Designing an antibody Fv against KhpA

The target is the bacterial RNA-binding protein KhpA.

Target sequence: MEQLITTIAKAIVDHPDEVKVNREEKKGEIVYTLSVHQDDIGKVIGKQGRIAKAIRTVVYAAASGKSMRVTLKIND

Starting design: VH: EVKLEESGGGLVQPGGSMKLSCAASGFTFLSNDIDWVRQSPEKGLEWVAEIEKTKKGIAIHYAESVKGRFTVSRDDSKSSVYLQMNSLRAEDTGIYYCSGTVFLYWGQGTLVTVSA VL: QVVLTQSPGIMSASPGEKVTITCSASSSVDNMYWFQQKPGTSPKLWIYSTSLYASGVPARFRGSGSGTSYSLTISRMEAEDAATYYCQQQEQLPRTFGGGTKLEIK

Every structure here, and every verdict on binding, is computed rather than measured.

1. How does VL Y53Q/Q90E affect affinity? VL Tyr53 rests against target Thr71 and Lys73 and pairs its backbone with Leu72 and Ile74, while VL Gln90 touches target Lys47. Result: Predicted affinity decreases, so the starting design stays. VL Gln53 only grazes Lys73, and the backbone pairing is gone. VL Glu90 still touches Lys47, but VH Asp35 loses its salt bridge to that lysine. Either loss could contribute.

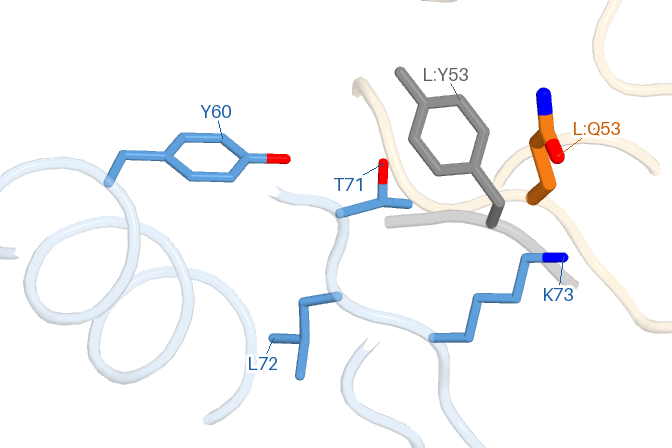
VL Y53Q, with the old side chain in gray, the new one in orange, and target Tyr60, Thr71, Leu72 and Lys73 in blue. The close-ups each come from a single predicted structure, whose polar contacts are dashed; only those that persist from model to model count as bonds in the text.

2. Does VH V102A/L104A with VL Y53L improve complementarity? VH Val102 covers target Gly42, Ile45, Gly46 and Lys47, VH Leu104 meets target Ile41 and Asp76, and VL Tyr53 lies along target residues 71 to 74. Result: No, predicted binding worsens greatly, and the substitutions are dropped. The complex cannot be modelled reliably, so any explanation is tentative, but shrinking three interface side chains may remove too much buried surface.

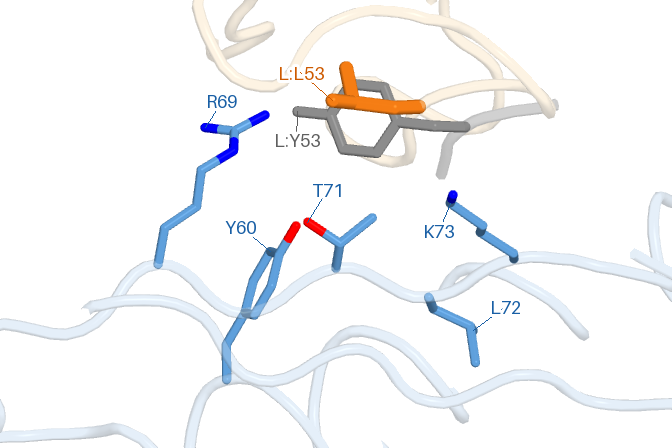
VL Y53L, shown with target Arg69, Thr71, Leu72 and Lys73.

3. Does VH V102D with VL L52Q/S55N sacrifice binding strength? VH Val102 sits over the target's Gly42 to Lys47 stretch, VL Leu52 contacts target Ala52, Arg56 and Leu72, and VL Ser55 hydrogen-bonds to target Asp76. Result: Yes, predicted strength is sacrificed, and the starting design stands. VH Asp102 loses Gly42 and Ile45, and VL Gln52 keeps only Ala52. Both new VL residues make hydrogen bonds to the target backbone, but these probably fail to repay the lost nonpolar contact.

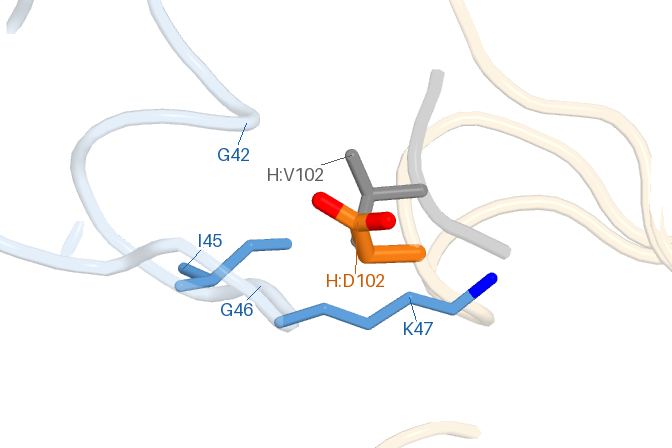
VH V102D, shown with target Gly42, Ile45, Gly46 and Lys47.

4. Is the interaction likely to be reinforced by VL L52N/Y53L/Q90D? VL Leu52 touches target Ala52, Arg56 and Leu72, VL Tyr53 pairs with the target backbone, and VL Gln90 meets target Lys47. Result: No, it is predicted to be severely undermined, and the set is discarded. No dependable binding geometry emerges, so contacts cannot explain the drop. Step 2 also includes Y53L, but neither step tests it alone.

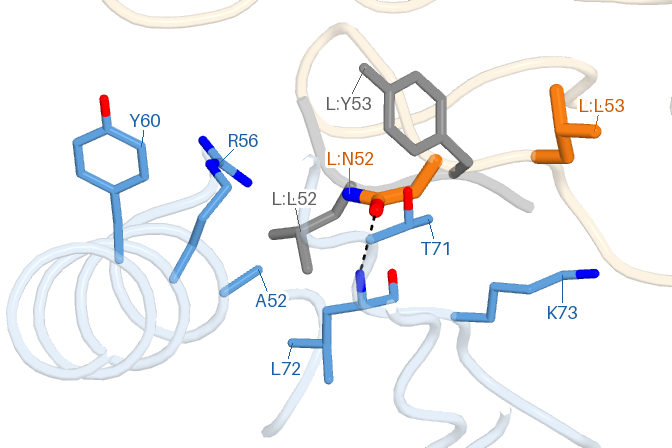
VL L52N/Y53L, shown with target Ala52, Arg56, Thr71, Leu72 and Lys73.

5. True or false: VL S49T/T50Y/S55P changes binding very little? VL Ser49 makes a backbone hydrogen bond with target Arg56, VL Thr50 brushes that arginine, and VL Ser55 bonds to target Asp76. Result: False; predicted binding deteriorates sharply, and nothing is kept. The binder's placement is too uncertain to assign contacts. Proline cannot donate a hydrogen bond and tyrosine adds considerable bulk, so either might unsettle this loop, CDR-L2.

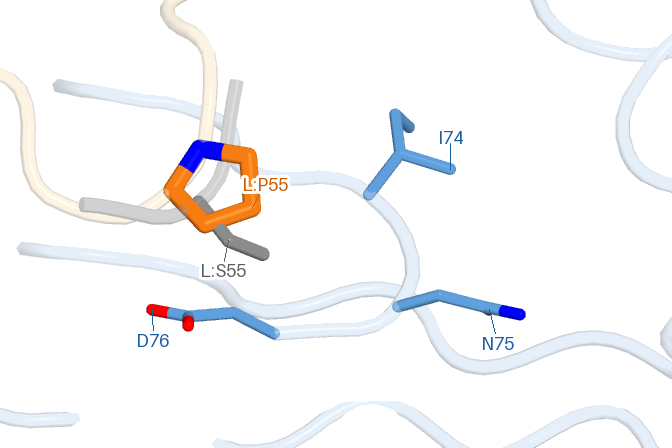
VL S55P, shown with target Ile74, Asn75 and Asp76.

6. Does VH V102A with VL Y33H/S51I disrupt association? VH Val102 contacts target Gly42 and Ile45 through Lys47, VL Tyr33 bonds to the backbone of target Gly46, and VL Ser51 has a backbone hydrogen bond with target Tyr60. Result: No, predicted association is promoted, and this becomes the best design so far. The binder shifts position. VL Ile51 lies against Arg56, Val59 and Tyr60 on a target helix, VH Ala102 touches just Gly46, and VL His33 has no lasting contact. VH Leu104 moves onto target Ile45 and Ile74. The new hydrophobic packing plausibly helps, though no single substitution can take the credit.

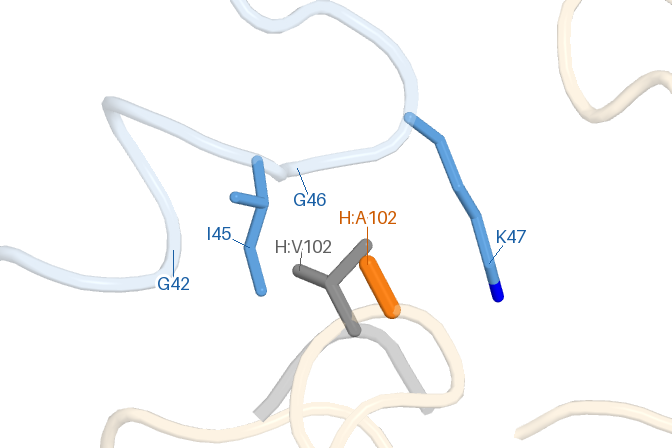
VH V102A, shown with target Gly42, Ile45, Gly46 and Lys47.

7. What does VH Y105I with VL Y53N do to affinity? In the shifted arrangement, VH Tyr105 touches target Ile74, while VL Tyr53 leans on target Arg69 and pairs its backbone with Val70 and Leu72. Result: Predicted affinity falls steeply, so the step 6 design stays. Neither new residue holds a contact, and the binder moves again. The VL tyrosine may help position its backbone for pairing, although the VH substitution could also matter.

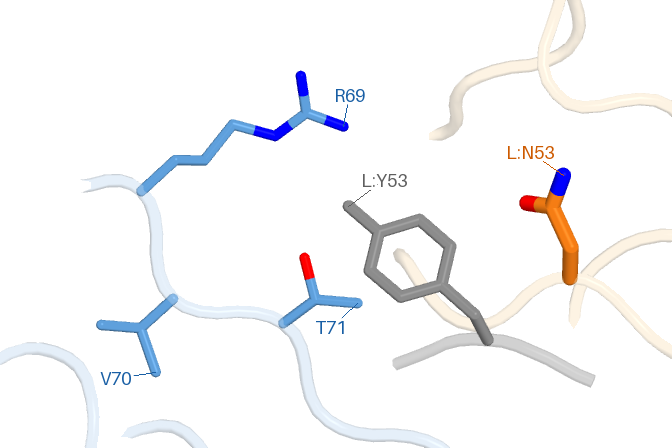
VL Y53N, shown with target Arg69, Val70 and Thr71.

8. Does VH L30S with VL L52N/Q90E make the surfaces fit better? VH Leu30 has no stable target contact, VL Leu52 sits against target Ala52 and Val70, and VL Gln90 meets target Lys47. Result: No, predicted binding is much worse, and the set is rejected. VH Ser30 stays out of contact, and VL Glu90 touches Lys47 without gaining a salt bridge. VL Asn52 hardly reaches the leucine's partners, and neighboring VL Tyr53 loses its bond to target Leu72. A short polar side chain probably suits this greasy patch poorly.

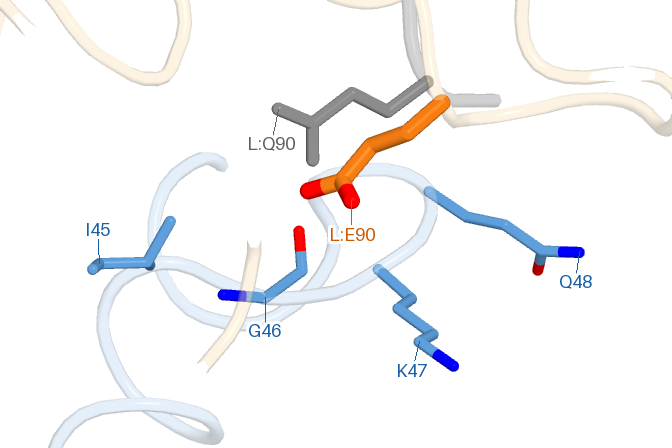
VL Q90E, shown with target Ile45, Gly46, Lys47 and Gln48.

9. Does VL Y48F/S49P/A54I cost binding strength? VL Tyr48 contacts target Val44, Ile45, Ala52 and Leu72, VL Ser49 hydrogen-bonds to target Arg56, and VL Ala54 only skims target Thr71, Leu72 and Ile74. Result: No, predicted strength improves, and all three are carried forward. VL Phe48 retains Val44, Ile45 and Leu72, VL Pro49 takes up Ala52, and VL Ile54 reaches Ile74. Arg56 now bonds to VL Asn31. Each substitution makes the binder more hydrophobic, which seems to match these nonpolar partners.

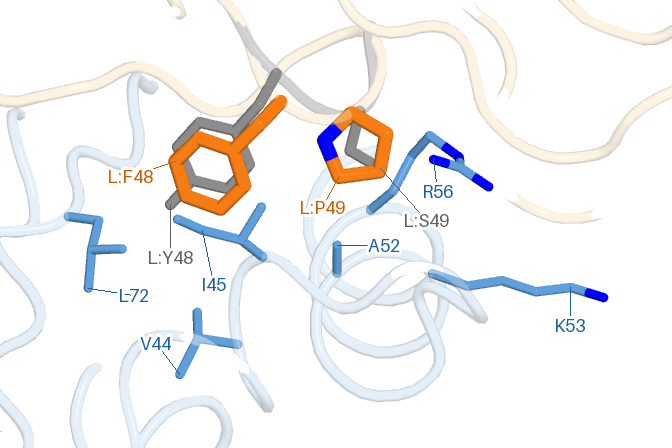
VL Y48F/S49P, shown with target Val44, Ile45, Ala52, Arg56 and Leu72.

10. Is VH A102E with VL H33N/Y53W likely to reinforce the interaction? VH Ala102 touches target Ile45 and Gly46, VL His33 grazes Ile45, and VL Tyr53 holds the target strand at Arg69, Val70 and Leu72. Result: No, it is predicted to be heavily undermined, so the step 9 design remains. VH Glu102 gains a salt bridge to target Lys47, VL Trp53 preserves the strand contacts, and VL Asn33 makes none. However, VL Ile51 loses target Val59 and VL Leu52 loses target Ile55. Those losses, or the cost of burying a charge beside Ile45, may outweigh the bridge.

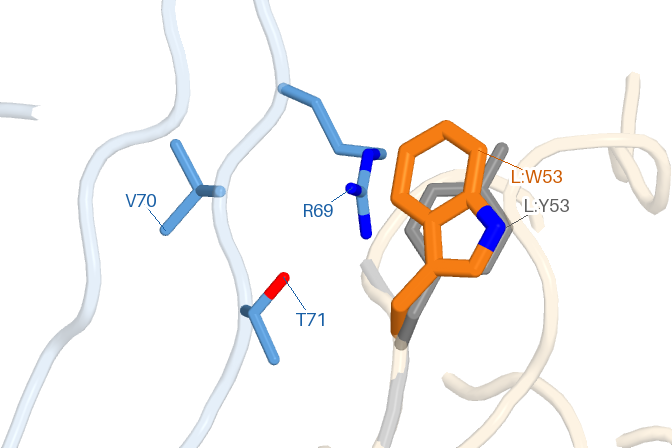
VL Y53W, shown with target Arg69, Val70 and Thr71.

11. True or false: VL H33Q/Y53V/I54V leaves binding about the same? VL His33 is marginally in touch with target Ile45, VL Tyr53 lies on target Arg69 while pairing with the strand, and VL Ile54 contacts target Ile74. Result: False; computed binding deteriorates greatly, and the set is dropped. VL Gln33 has no persistent contact. VL Val53 keeps the backbone pairing but trades Arg69 for Thr71, and VL Val54 scarcely reaches Ile74. Backbone bonds apparently need side-chain packing around them.

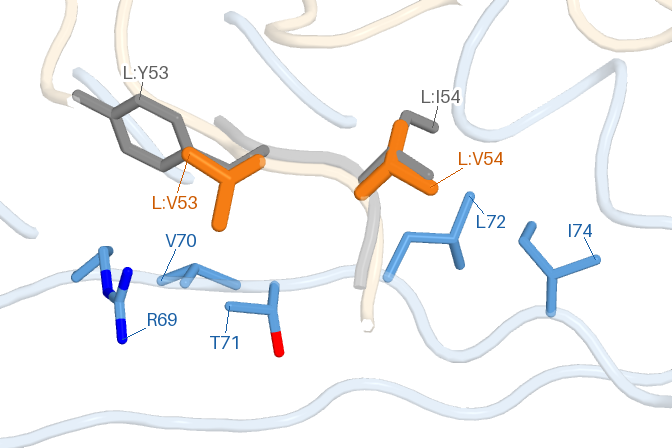
VL Y53V/I54V, shown with target Arg69, Val70, Thr71, Leu72 and Ile74.

12. Does VH F27L/Y105E disrupt association? VH Phe27 rests on target Gln38, and VH Tyr105 now only brushes target Ile41 and Ile74. Result: Yes, predicted association is disrupted, and neither substitution is kept. Neither replacement engages the target, and VL Leu52 loses target Ile55. The two aromatic rings may offer more support than their sparse contacts suggest.

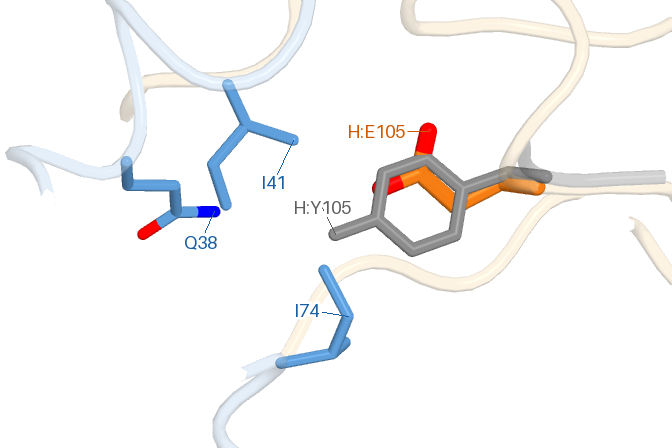
VH Y105E, shown with target Gln38, Ile41 and Ile74.

13. How does affinity respond to VH Y105V with VL F48W/L52M? VH Tyr105 skims target Ile41 and Ile74, VL Phe48 contacts target Val44, Ile45 and Leu72, and VL Leu52 meets target Ala52, Ile55 and Val70. Result: Predicted affinity decreases, leaving the step 9 design in place. VH Val105 is out of contact, but both VL replacements keep their partners, and VL Trp48 adds Ala52. VL Pro58 loses a backbone hydrogen bond with target Arg69. These small differences do not clearly explain the decline.

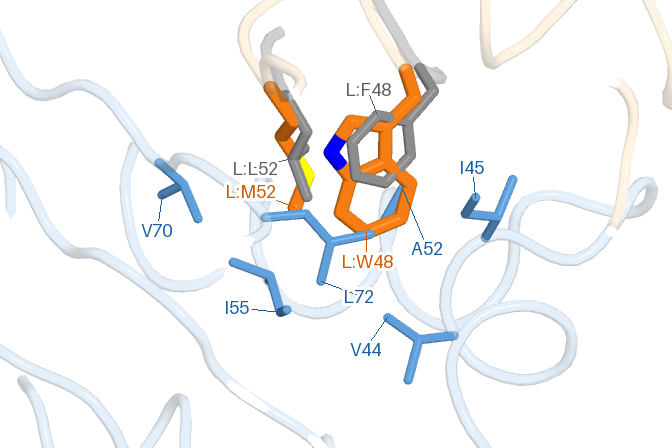
VL F48W/L52M, shown with target Val44, Ile45, Ala52, Ile55, Val70 and Leu72.

14. Does VH F103L with VL P49M improve complementarity? VH Phe103 lies against target Lys47, and VL Pro49 against target Ala52. Result: Yes, predicted binding improves, making this the best design so far. VH Leu103 has no stable contact, while VL Met49 spans Ala52 and Lys53. VL Phe48 trades target Val44 for Ala52, and VL Ser55 picks up target Lys73. Methionine's longer reach may help, but its effect cannot be separated from the VH substitution.

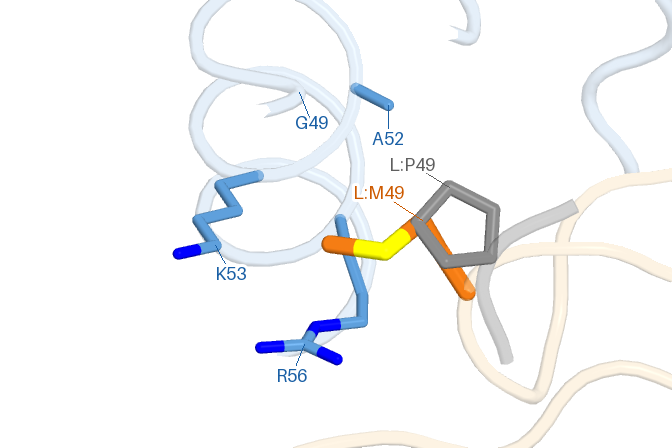
VL P49M, shown with target Gly49, Ala52, Lys53 and Arg56.

15. Does VH E50Y with VL I51Y sacrifice binding strength? VH Glu50 forms a salt bridge with target Lys47, and VL Ile51 covers target Arg56, Val59 and Tyr60. Result: Yes, a large amount of predicted strength is lost, and both are discarded. VH Tyr50 hardly meets Lys47, VH Asp35 loses its bridge to it too, and VL Tyr51 retains only Arg56. Weaker charge pairing and poorer helix packing are both plausible causes.

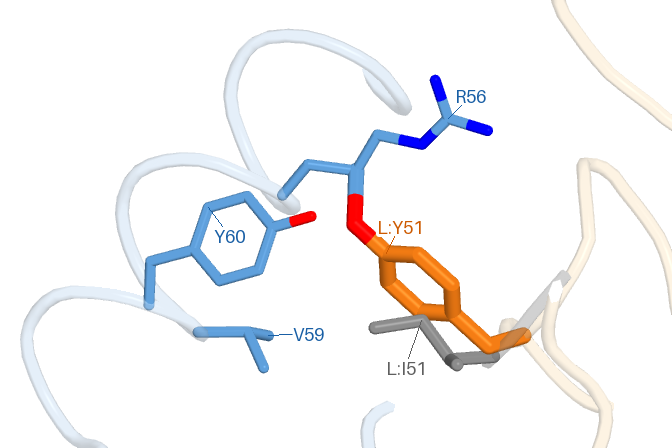
VL I51Y, shown with target Arg56, Val59 and Tyr60.

The best design overall comes from step 14 and is predicted to bind far better than the start. It carries VH V102A/F103L and VL Y33H/Y48F/S49M/S51I/A54I, numbered sequentially along each chain rather than by an antibody scheme.

Final design: VH: EVKLEESGGGLVQPGGSMKLSCAASGFTFLSNDIDWVRQSPEKGLEWVAEIEKTKKGIAIHYAESVKGRFTVSRDDSKSSVYLQMNSLRAEDTGIYYCSGTALLYWGQGTLVTVSA VL: QVVLTQSPGIMSASPGEKVTITCSASSSVDNMHWFQQKPGTSPKLWIFMTILYISGVPARFRGSGSGTSYSLTISRMEAEDAATYYCQQQEQLPRTFGGGTKLEIK

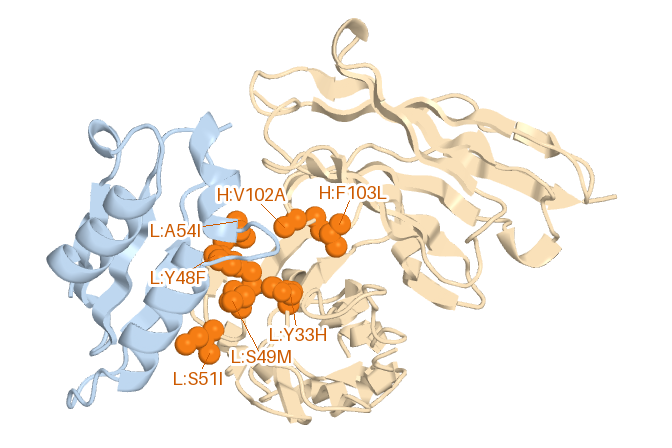
The final complex, with the target in pale blue, the binder in pale orange and side chains that differ from the start as orange spheres.

Against KhpA, the predictions favor a hydrophobic surface in and around CDR-L2. VL Phe48, Met49, Ile51, Leu52 and Ile54 together cover target Ile45, the helix face from Ala52 to Tyr60, and Val70, Leu72 and Ile74. VL Tyr53 adds backbone pairing with the target strand and packing against Arg69 and Thr71. From CDR-H3, small VH Ala102 fits over target Ile45 and Gly46, while VH Leu104 bridges Ile45 and Ile74.

They also favor acidic partners for the target's positive charges: VH Asp33, Asp35 and Glu50 around Lys47, and VL Asp30 at Arg56. More acid is not automatically better, since every design adding it at VH 102 or VL 90 fares worse.

The changes to avoid are replacing VL Tyr53, making VL 52 polar, shortening VL Ile54, removing VH Glu50, Phe27 or Tyr105, and enlarging VL 48 to tryptophan or VL 51 to tyrosine. Each appears only alongside other substitutions, so these are predicted trends rather than isolated effects.